Interviewer: What is the target?

Designer: YafO, a toxin from Salmonella enterica. The site combines short helical stretches with loops bearing exposed aromatic side chains. All structures and outcomes here are computed predictions, not measurements.

Interviewer: The target sequence is: MEYSVSITPEFSAIFEYQYFARALSEMLNDIADSGYIGKLSRFERNSQAVASQVYKYHIRLPDVDSPWTTNSEIYRRTSDAFLVVTTHCFYAEYAQVLYILSPPAHAKVDSILPGFIDKAEAFHSLNKSALKKLQHW

The starting binder, a 74-residue minibinder, is: LSPRLLRNLARMIRTVDGLLEGEIEDPEEAIRDIRDFVPELKRAAARATTDIDRTKLQNAVKFFESFLAEVDAQ

Backbone model:
């Protein structure tokens, strides 16, 4: 299955978002491991975020961090910066980057999570024609 | 969610895909079928007992309403 990764419209022209969308695309498609994307988690304590398929990847930030070294245990790649993503509820091969949350991400996330849910729900309303027209990285 | 509703949901999503690709023999009938399905989804969403089920059904309503708005604008 080939995954397609886009960026929410608000941030689609920002280089850091483009970098992580491509890094995520390459990781999901088994092309490359950038070393800047780590553990995948759900927002388990927010039932609406789970229902809206809003996830986070722990990330390191290239400007200020070294990448994780090669290891087989990606679930150990934890950090206090998040790449917030959603997957389309009807077309599982389509994912979208919603936000990059810099440290301290754990402290910040709960207050801004409703905005991520809103962006995810806008993405879920797109049909396949609209999804194909998005720029994918 | 009931198995019947899930099968109908999958079928209607495939119908939208077929309409967008020009692969439907009777597009007017297919559009009517989608339009008639939306109220069923709204009733099911109103009766949903979990956030996961309700959100899935609300997403489906928005998906079909957005498609139908595109059709109506043509």
């Amino acid at each position: 299955m080939e995954y397609s990764v886009s960026i929410t419209p608000e941030f689609s022209a920002i280089f850091e978002y483009q970098y992580f969308a491509r890094a995520l695309s390459e990781m999901l498609n088994d092309i490359a491991d950038s070393g800047y994307i780590g553990k995948l988690s759900r927002f388990e304590r927010n039932s609406q975020a789970v229902a809206s398929q809003v996830y986070k990847y722990h990330i390191r930030l290239p400007d200020v961090d070294s990448p994780w070294t090669t290891n087989s245990e990606i679930y150990r790649r934890t950090s206090d910066a998040f790449l917030v993503v959603t997957t389309h509820c009807f077309y599982a091969e389509y994912a979208q980057v919603l936000y990059i949350l810099s440290p301290p991400a754990h402290a910040k996330v709960d207050s801004i999570l409703p905005g991520f849910i809103d962006k995810a729900e806008a993405f879920h309303s797109l049909n396949k024609s609209a999804l194909k027209k998005l720029q994918h990285w | 969610l009931s198995p019947r509703l899930l099968r109908n949901l999958a079928r209607m999503i495939r119908t939208v895909d077929g309409l967008l690709e020009g692969e439907i023999e009777d597009p007017e009938e297919a559009i009517r079928d989608i339009r008639d399905f939306v109220p069923e989804l709204k009733r099911a969403a109103a009766r949903a007992t979990t956030d996961i089920d309700r959100t899935k059904l609300q997403n489906a309503v928005k998906f079909f309403e957005s498609f139908l708005a595109e059709v109506d604008a043509q």

How do they meet?

Designer: Binder helices 1 and 3 face target residues S47 to S52, the loop from H88 to Y91, and the stretch from E121 to K132. Each trial alters the parent, meaning the best design so far.

Interviewer: The first trial is A60E, in binder helix 3. What happens?

Designer: Predicted binding is much weaker. A60 only grazes target F90, and the variant cannot be placed reliably. A longer, charged side chain may fit poorly beside that ring.

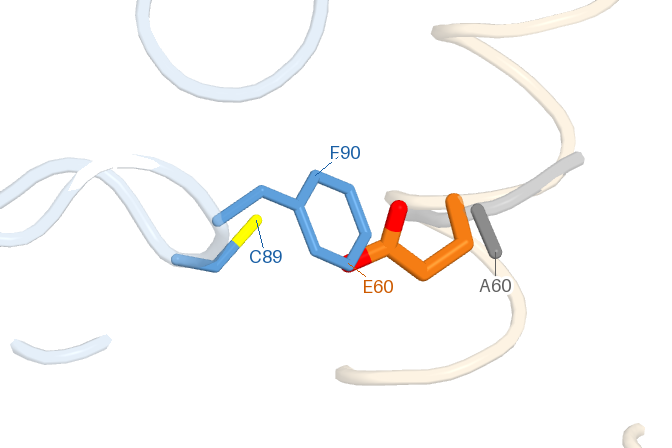
A60E overlaid on the parent's pose near target C89 and F90, with the old side chain gray, the new one orange and target residues blue. In every panel, a dashed line is a polar contact in that particular model; the text follows the consensus of the predictions, so the two can differ.

Interviewer: What about E70D, further along that helix?

Designer: It ranks far worse. E70 just brushes target N127, and with aspartate the pose is uncertain. So faint a contact does not explain so large a drop.

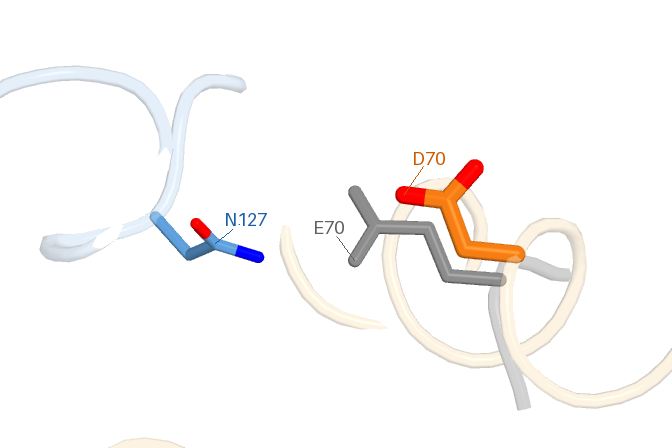
E70D near target N127.

Interviewer: And F63L with F67L, both in helix 3?

Designer: Predicted affinity decreases sharply, with no dependable pose. Binder F63 rests against target F90, Y91, L126 and N127, while F67 skims N127. Leucine stays hydrophobic but lacks the broad ring face, which plausibly matters most at 63, though the effects are not separated.

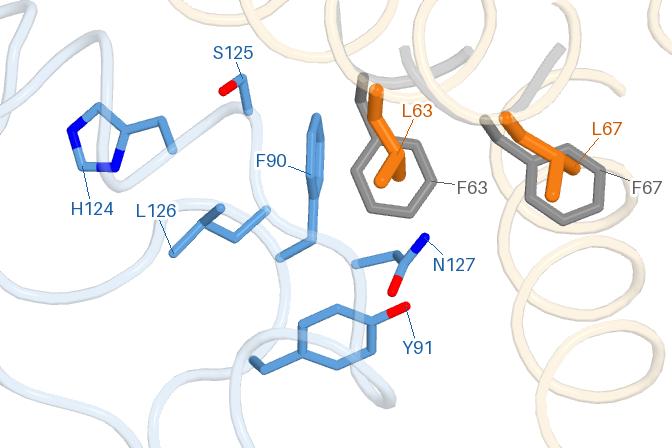
F63L and F67L overlaid on the parent's pose, with target F90, Y91, L126 and N127.

Interviewer: Suppose F63L is paired with S66Y.

Designer: Predicted binding is again greatly reduced. Binder S66 lightly meets target S125, and the variant has no trustworthy placement. A ring at 66 apparently cannot replace the one at 63, or brings crowding of its own.

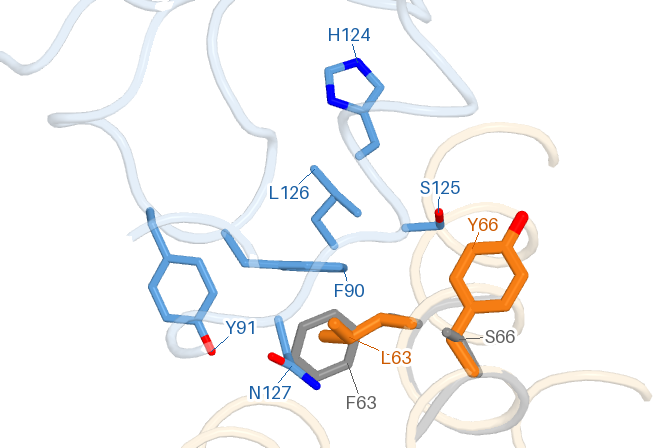
F63L and S66Y overlaid on the parent's pose, with target F90, Y91, S125 and L126.

Interviewer: How do N59L and F63Q fare?

Designer: They are predicted to destabilize the complex severely, leaving its arrangement unresolved. Binder N59 lies against target C89 and hydrogen-bonds to E121. Leucine cannot make that bond, and glutamine brings a polar amide to the largely hydrophobic patch around F90. Either could be responsible.

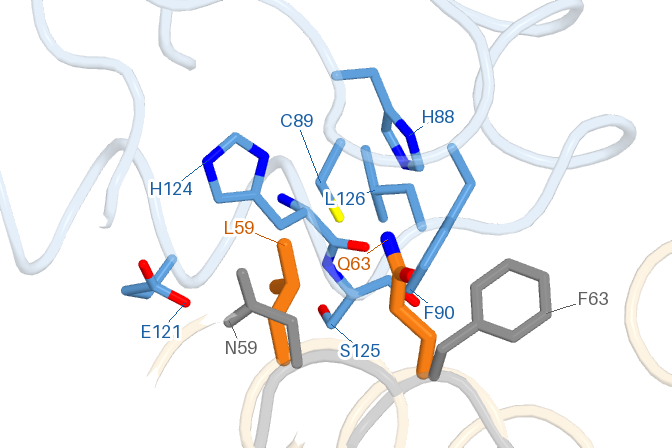
F63Q and N59L overlaid on the parent's pose, with target C89, F90, E121 and L126.

Interviewer: What of F63Y with E70Y?

Designer: The pair ranks far below the parent and lacks a clear pose. Tyrosine keeps the ring at 63, but its hydroxyl may find no room near target Y91 and L126. The added bulk at 70, beside target N127, could also be the cause.

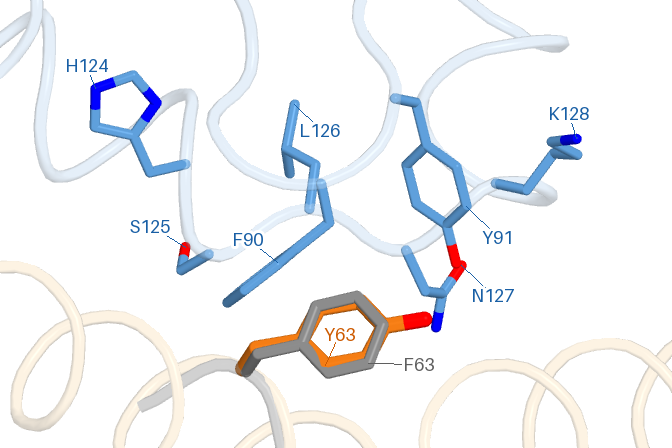
F63Y overlaid on the parent's pose, with target F90, Y91, L126 and N127.

Interviewer: In helix 1, what do I13F and V16T do?

Designer: Predicted binding is far weaker, and the binder's position is uncertain. I13 nestles against target F90 and Y91, where phenylalanine may be too big. V16 only grazes target N127, but making it polar may contribute too.

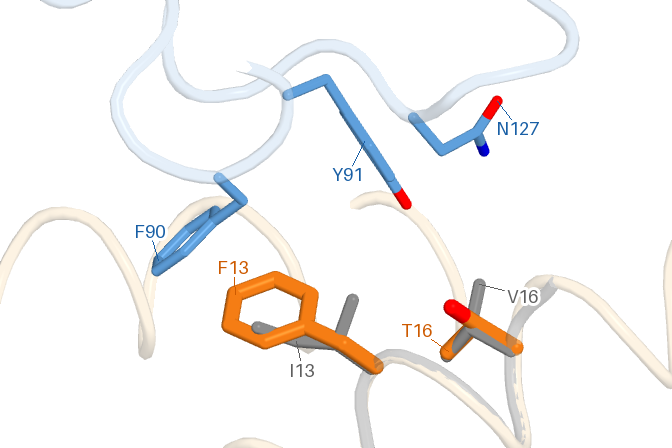
I13F and V16T overlaid on the parent's pose, with target F90, Y91 and N127.

Interviewer: And D51P, near the start of helix 3?

Designer: Predicted affinity decreases. Binder D51 hydrogen-bonds to target S47, which proline's side chain cannot do. Proline might also alter the local backbone, but the variant's pose is too doubtful to tell.

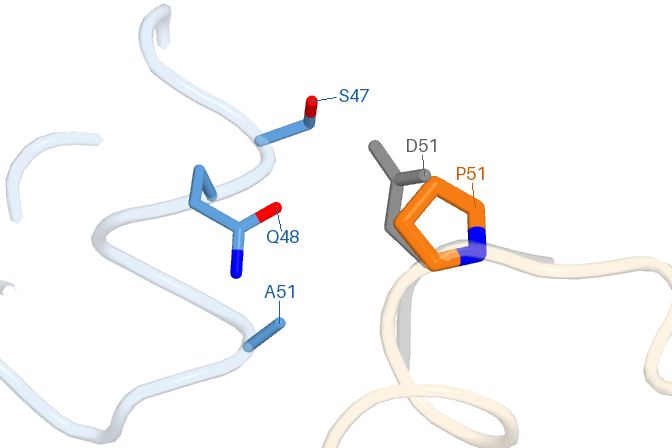
D51P near target S47, Q48 and A51.

Interviewer: What does D17Q do in helix 1?

Designer: It ranks far worse, with no reliable pose. Binder D17 both leans on target Y91 and hydrogen-bonds to it. Glutamine is longer and neutral, so the interaction may depend on aspartate's reach or charge.

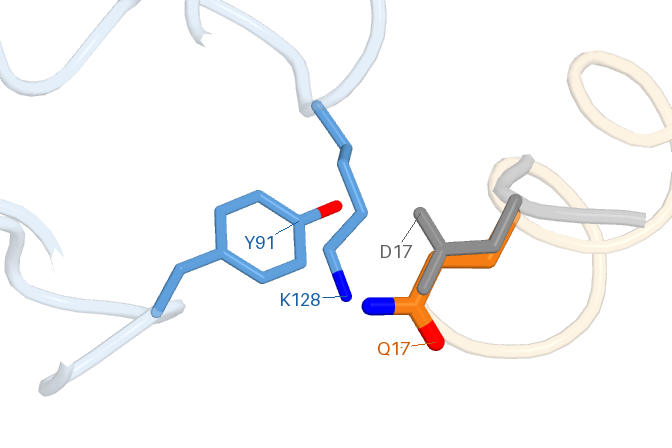
D17Q overlaid on the parent's pose, with target Y91 and K128.

Interviewer: Next, N59W with F63L?

Designer: Predicted binding is heavily reduced, and the placement is unclear. Tryptophan puts a large ring where binder N59 meets target C89 and E121, while leucine again removes the ring at 63. Crowding, lost contact or both could explain it.

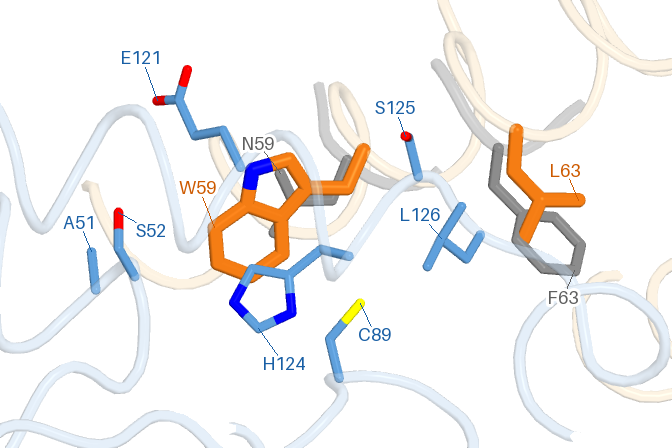
N59W and F63L near target C89, E121, H124 and L126.

Interviewer: And D17E with T55R?

Designer: These are predicted to destabilize the complex greatly, with no settled pose. Glutamate lengthens the side chain that bonds to target Y91. Arginine replaces binder T55, which hydrogen-bonds to target Q48 and touches A51. Both may overreach their partners, and the starting design remains the parent.

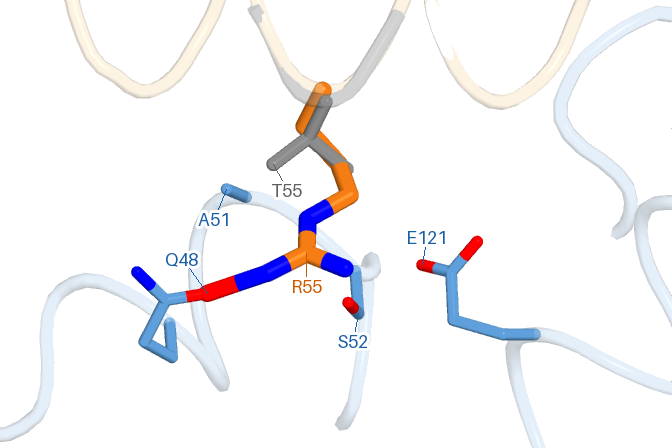
T55R near target Q48, A51, S52 and E121.

Interviewer: What about I13V, in helix 1?

Designer: Predicted binding is much stronger. Valine, one carbon smaller, still contacts target F90 and Y91. Binder L9 now reaches F90, and F63 extends to target H88 and S125, while N59 loses its contacts with target C89 and E121. The trimmed side chain seems to let the binder settle differently around the aromatic loop. This becomes the parent.

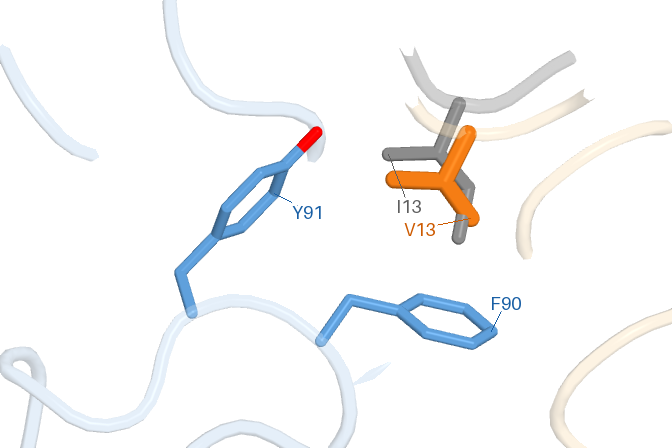
I13V beside target F90 and Y91.

Interviewer: On that parent, how do T55L and A69E in helix 3 fare?

Designer: Predicted affinity increases, and both are carried forward. In this parent T55 touches only target A51, whereas leucine spreads over S47, Q48 and A51. Binder I52 gains target V50, although D51 loses its hydrogen bond to S47. Position 69 has no lasting target contact either way. Broader nonpolar coverage at 55 is the likely reason, but it is not isolated.

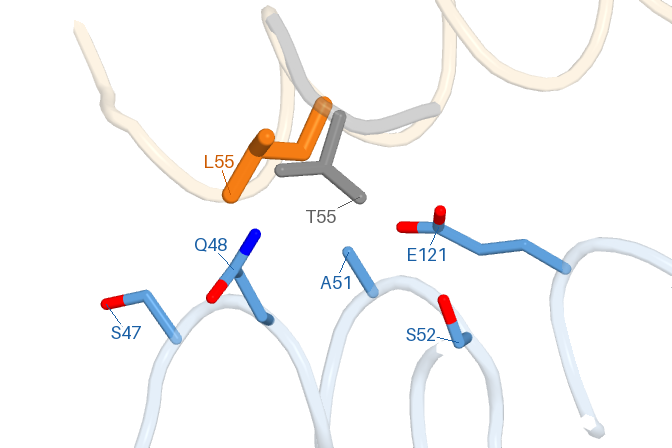
T55L beside target S47, Q48 and A51.

Interviewer: And R11L, in helix 1?

Designer: It ranks worse. Neither arginine nor leucine keeps a steady contact with the target, so the interface offers no explanation. R11 stays.

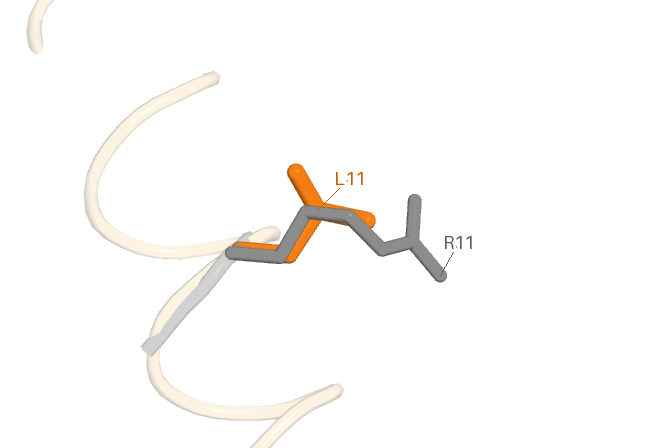
R11L, with no target residue close enough to be drawn.

Interviewer: What happens with N59I?

Designer: Predicted binding is improved, making this the new parent. Binder N59, which by now hydrogen-bonds to target S52, gives way to an isoleucine lying against A51, S52 and H124. Binder I52 lets go of A51. A nonpolar side chain bridging two target helices seems worth more than that hydrogen bond. The earlier leucine and tryptophan here came with F63 substitutions on another parent, so they make no fair comparison.

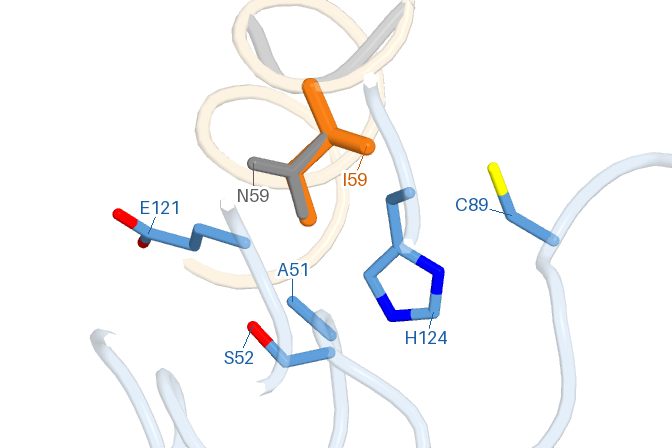
N59I beside target A51, S52 and H124.

Interviewer: Then L55F with E70A?

Designer: Predicted binding is essentially unchanged, so the parent stays. Phenylalanine covers target S47, Q48 and A51 just as leucine does, and binder I52 regains A51. Alanine gives up the hydrogen bond that E70 makes to target N127 in this parent. Both substitutions may be neutral, or they may offset each other.

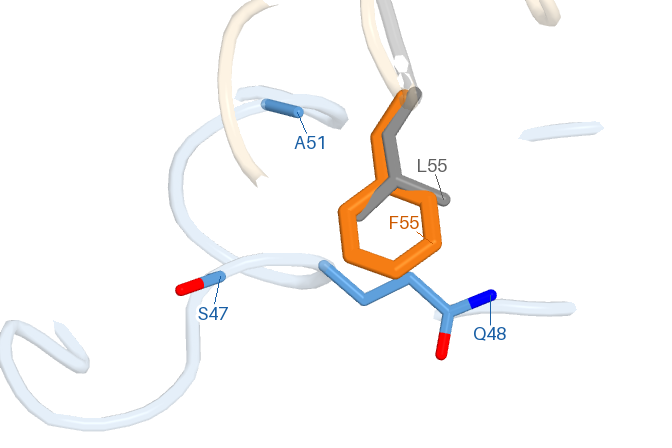
L55F beside target S47, Q48 and A51.

Interviewer: What does V13E do?

Designer: Predicted affinity decreases steeply. Glutamate still touches target F90 and Y91, and even adds a hydrogen bond to Y91. Binder F64 gains contact with F90, while L9 loses it. Partly burying a charge against those rings probably costs more than the bond returns.

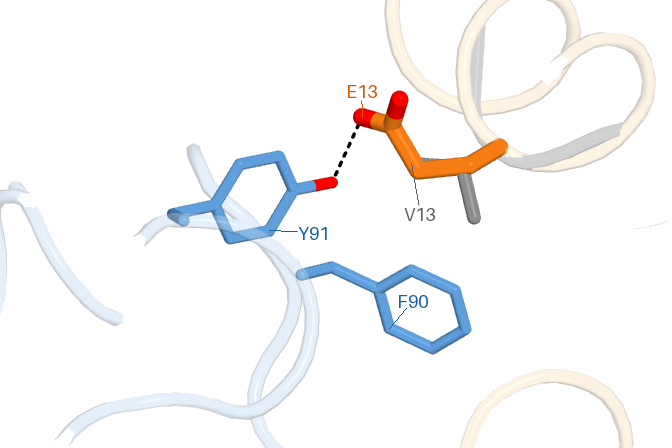
V13E beside target F90 and Y91.

Interviewer: And E70D, on the current parent?

Designer: It ranks about the same and is not kept. The shorter aspartate only brushes target N127, where glutamate hydrogen-bonds, so that bond seems to add little. The same substitution ranks far worse on the starting design, perhaps because that interface is more fragile.

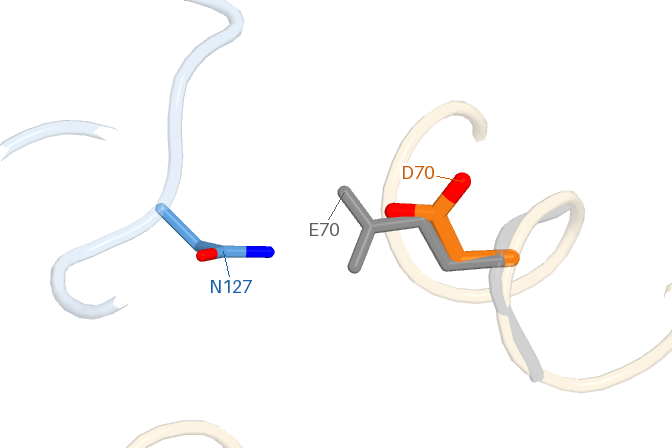
E70D beside target N127.

Interviewer: What about I52D with S66G, in helix 3?

Designer: Predicted binding is far weaker. I52 rests on target S47 and V50, but aspartate only skims V50 and A51. Glycine loses the faint contact of S66 with target S125. Binder L55 also loses target S47, and I59 loses A51. A charge at 52 may loosen this hydrophobic edge, and glycine may weaken the helix, but their shares are unknown.

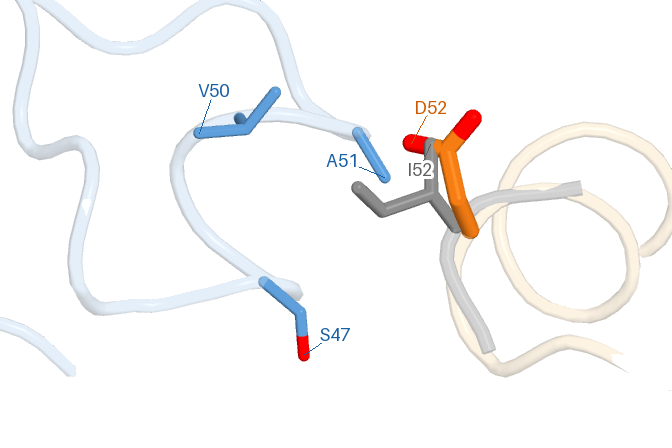
I52D near target S47, V50 and A51.

Interviewer: Which design is best overall?

Designer: The one carrying I13V, T55L, N59I and A69E. It ranks far better than the start, and its interface is predicted with confidence. Its sequence is: LSPRLLRNLARMVRTVDGLLEGEIEDPEEAIRDIRDFVPELKRAAARATTDIDRLKLQIAVKFFESFLEEVDAQ

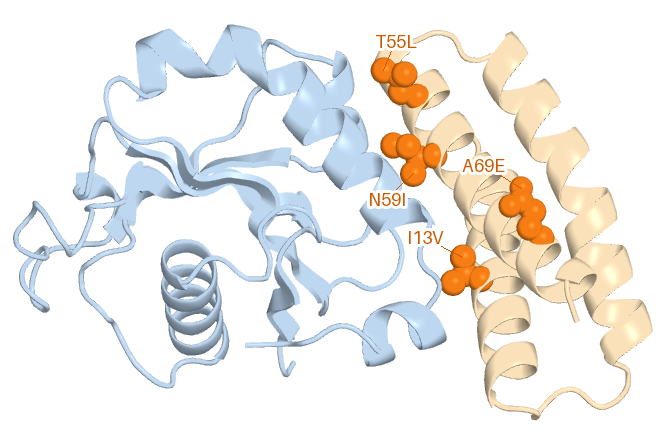
The final complex, with the target pale blue, the binder pale orange and side chains that differ from the start as orange spheres.

Interviewer: So what does this target want from a binder?

Designer: The predictions favor a close hydrophobic fit around target F90 and Y91, with a small valine at binder position 13, L9 alongside, and F63 spanning from that loop to target L126 and N127. Every variant that replaces F63 ranks far worse, though always with a second substitution. Position 17 appears to need a short acidic side chain to hydrogen-bond to Y91.

Along helix 3, they favor nonpolar side chains at 52, 55 and 59, covering the target from S47 to S52 and reaching H124. Isoleucine suits 52 and 59, and 55 seems to accept leucine or phenylalanine. At the rim, binder L20 meets target N127 and S129, and E21 forms a salt bridge with target K132, though neither is varied. The bond from E70 looks dispensable in the final design.

They argue against charge at 13 or 60, proline at 51 and leucine at 11, and, less certainly, against bulk at 13 or charge at 52. On this surface, well-fitted nonpolar contact tends to be favored over an extra hydrogen bond.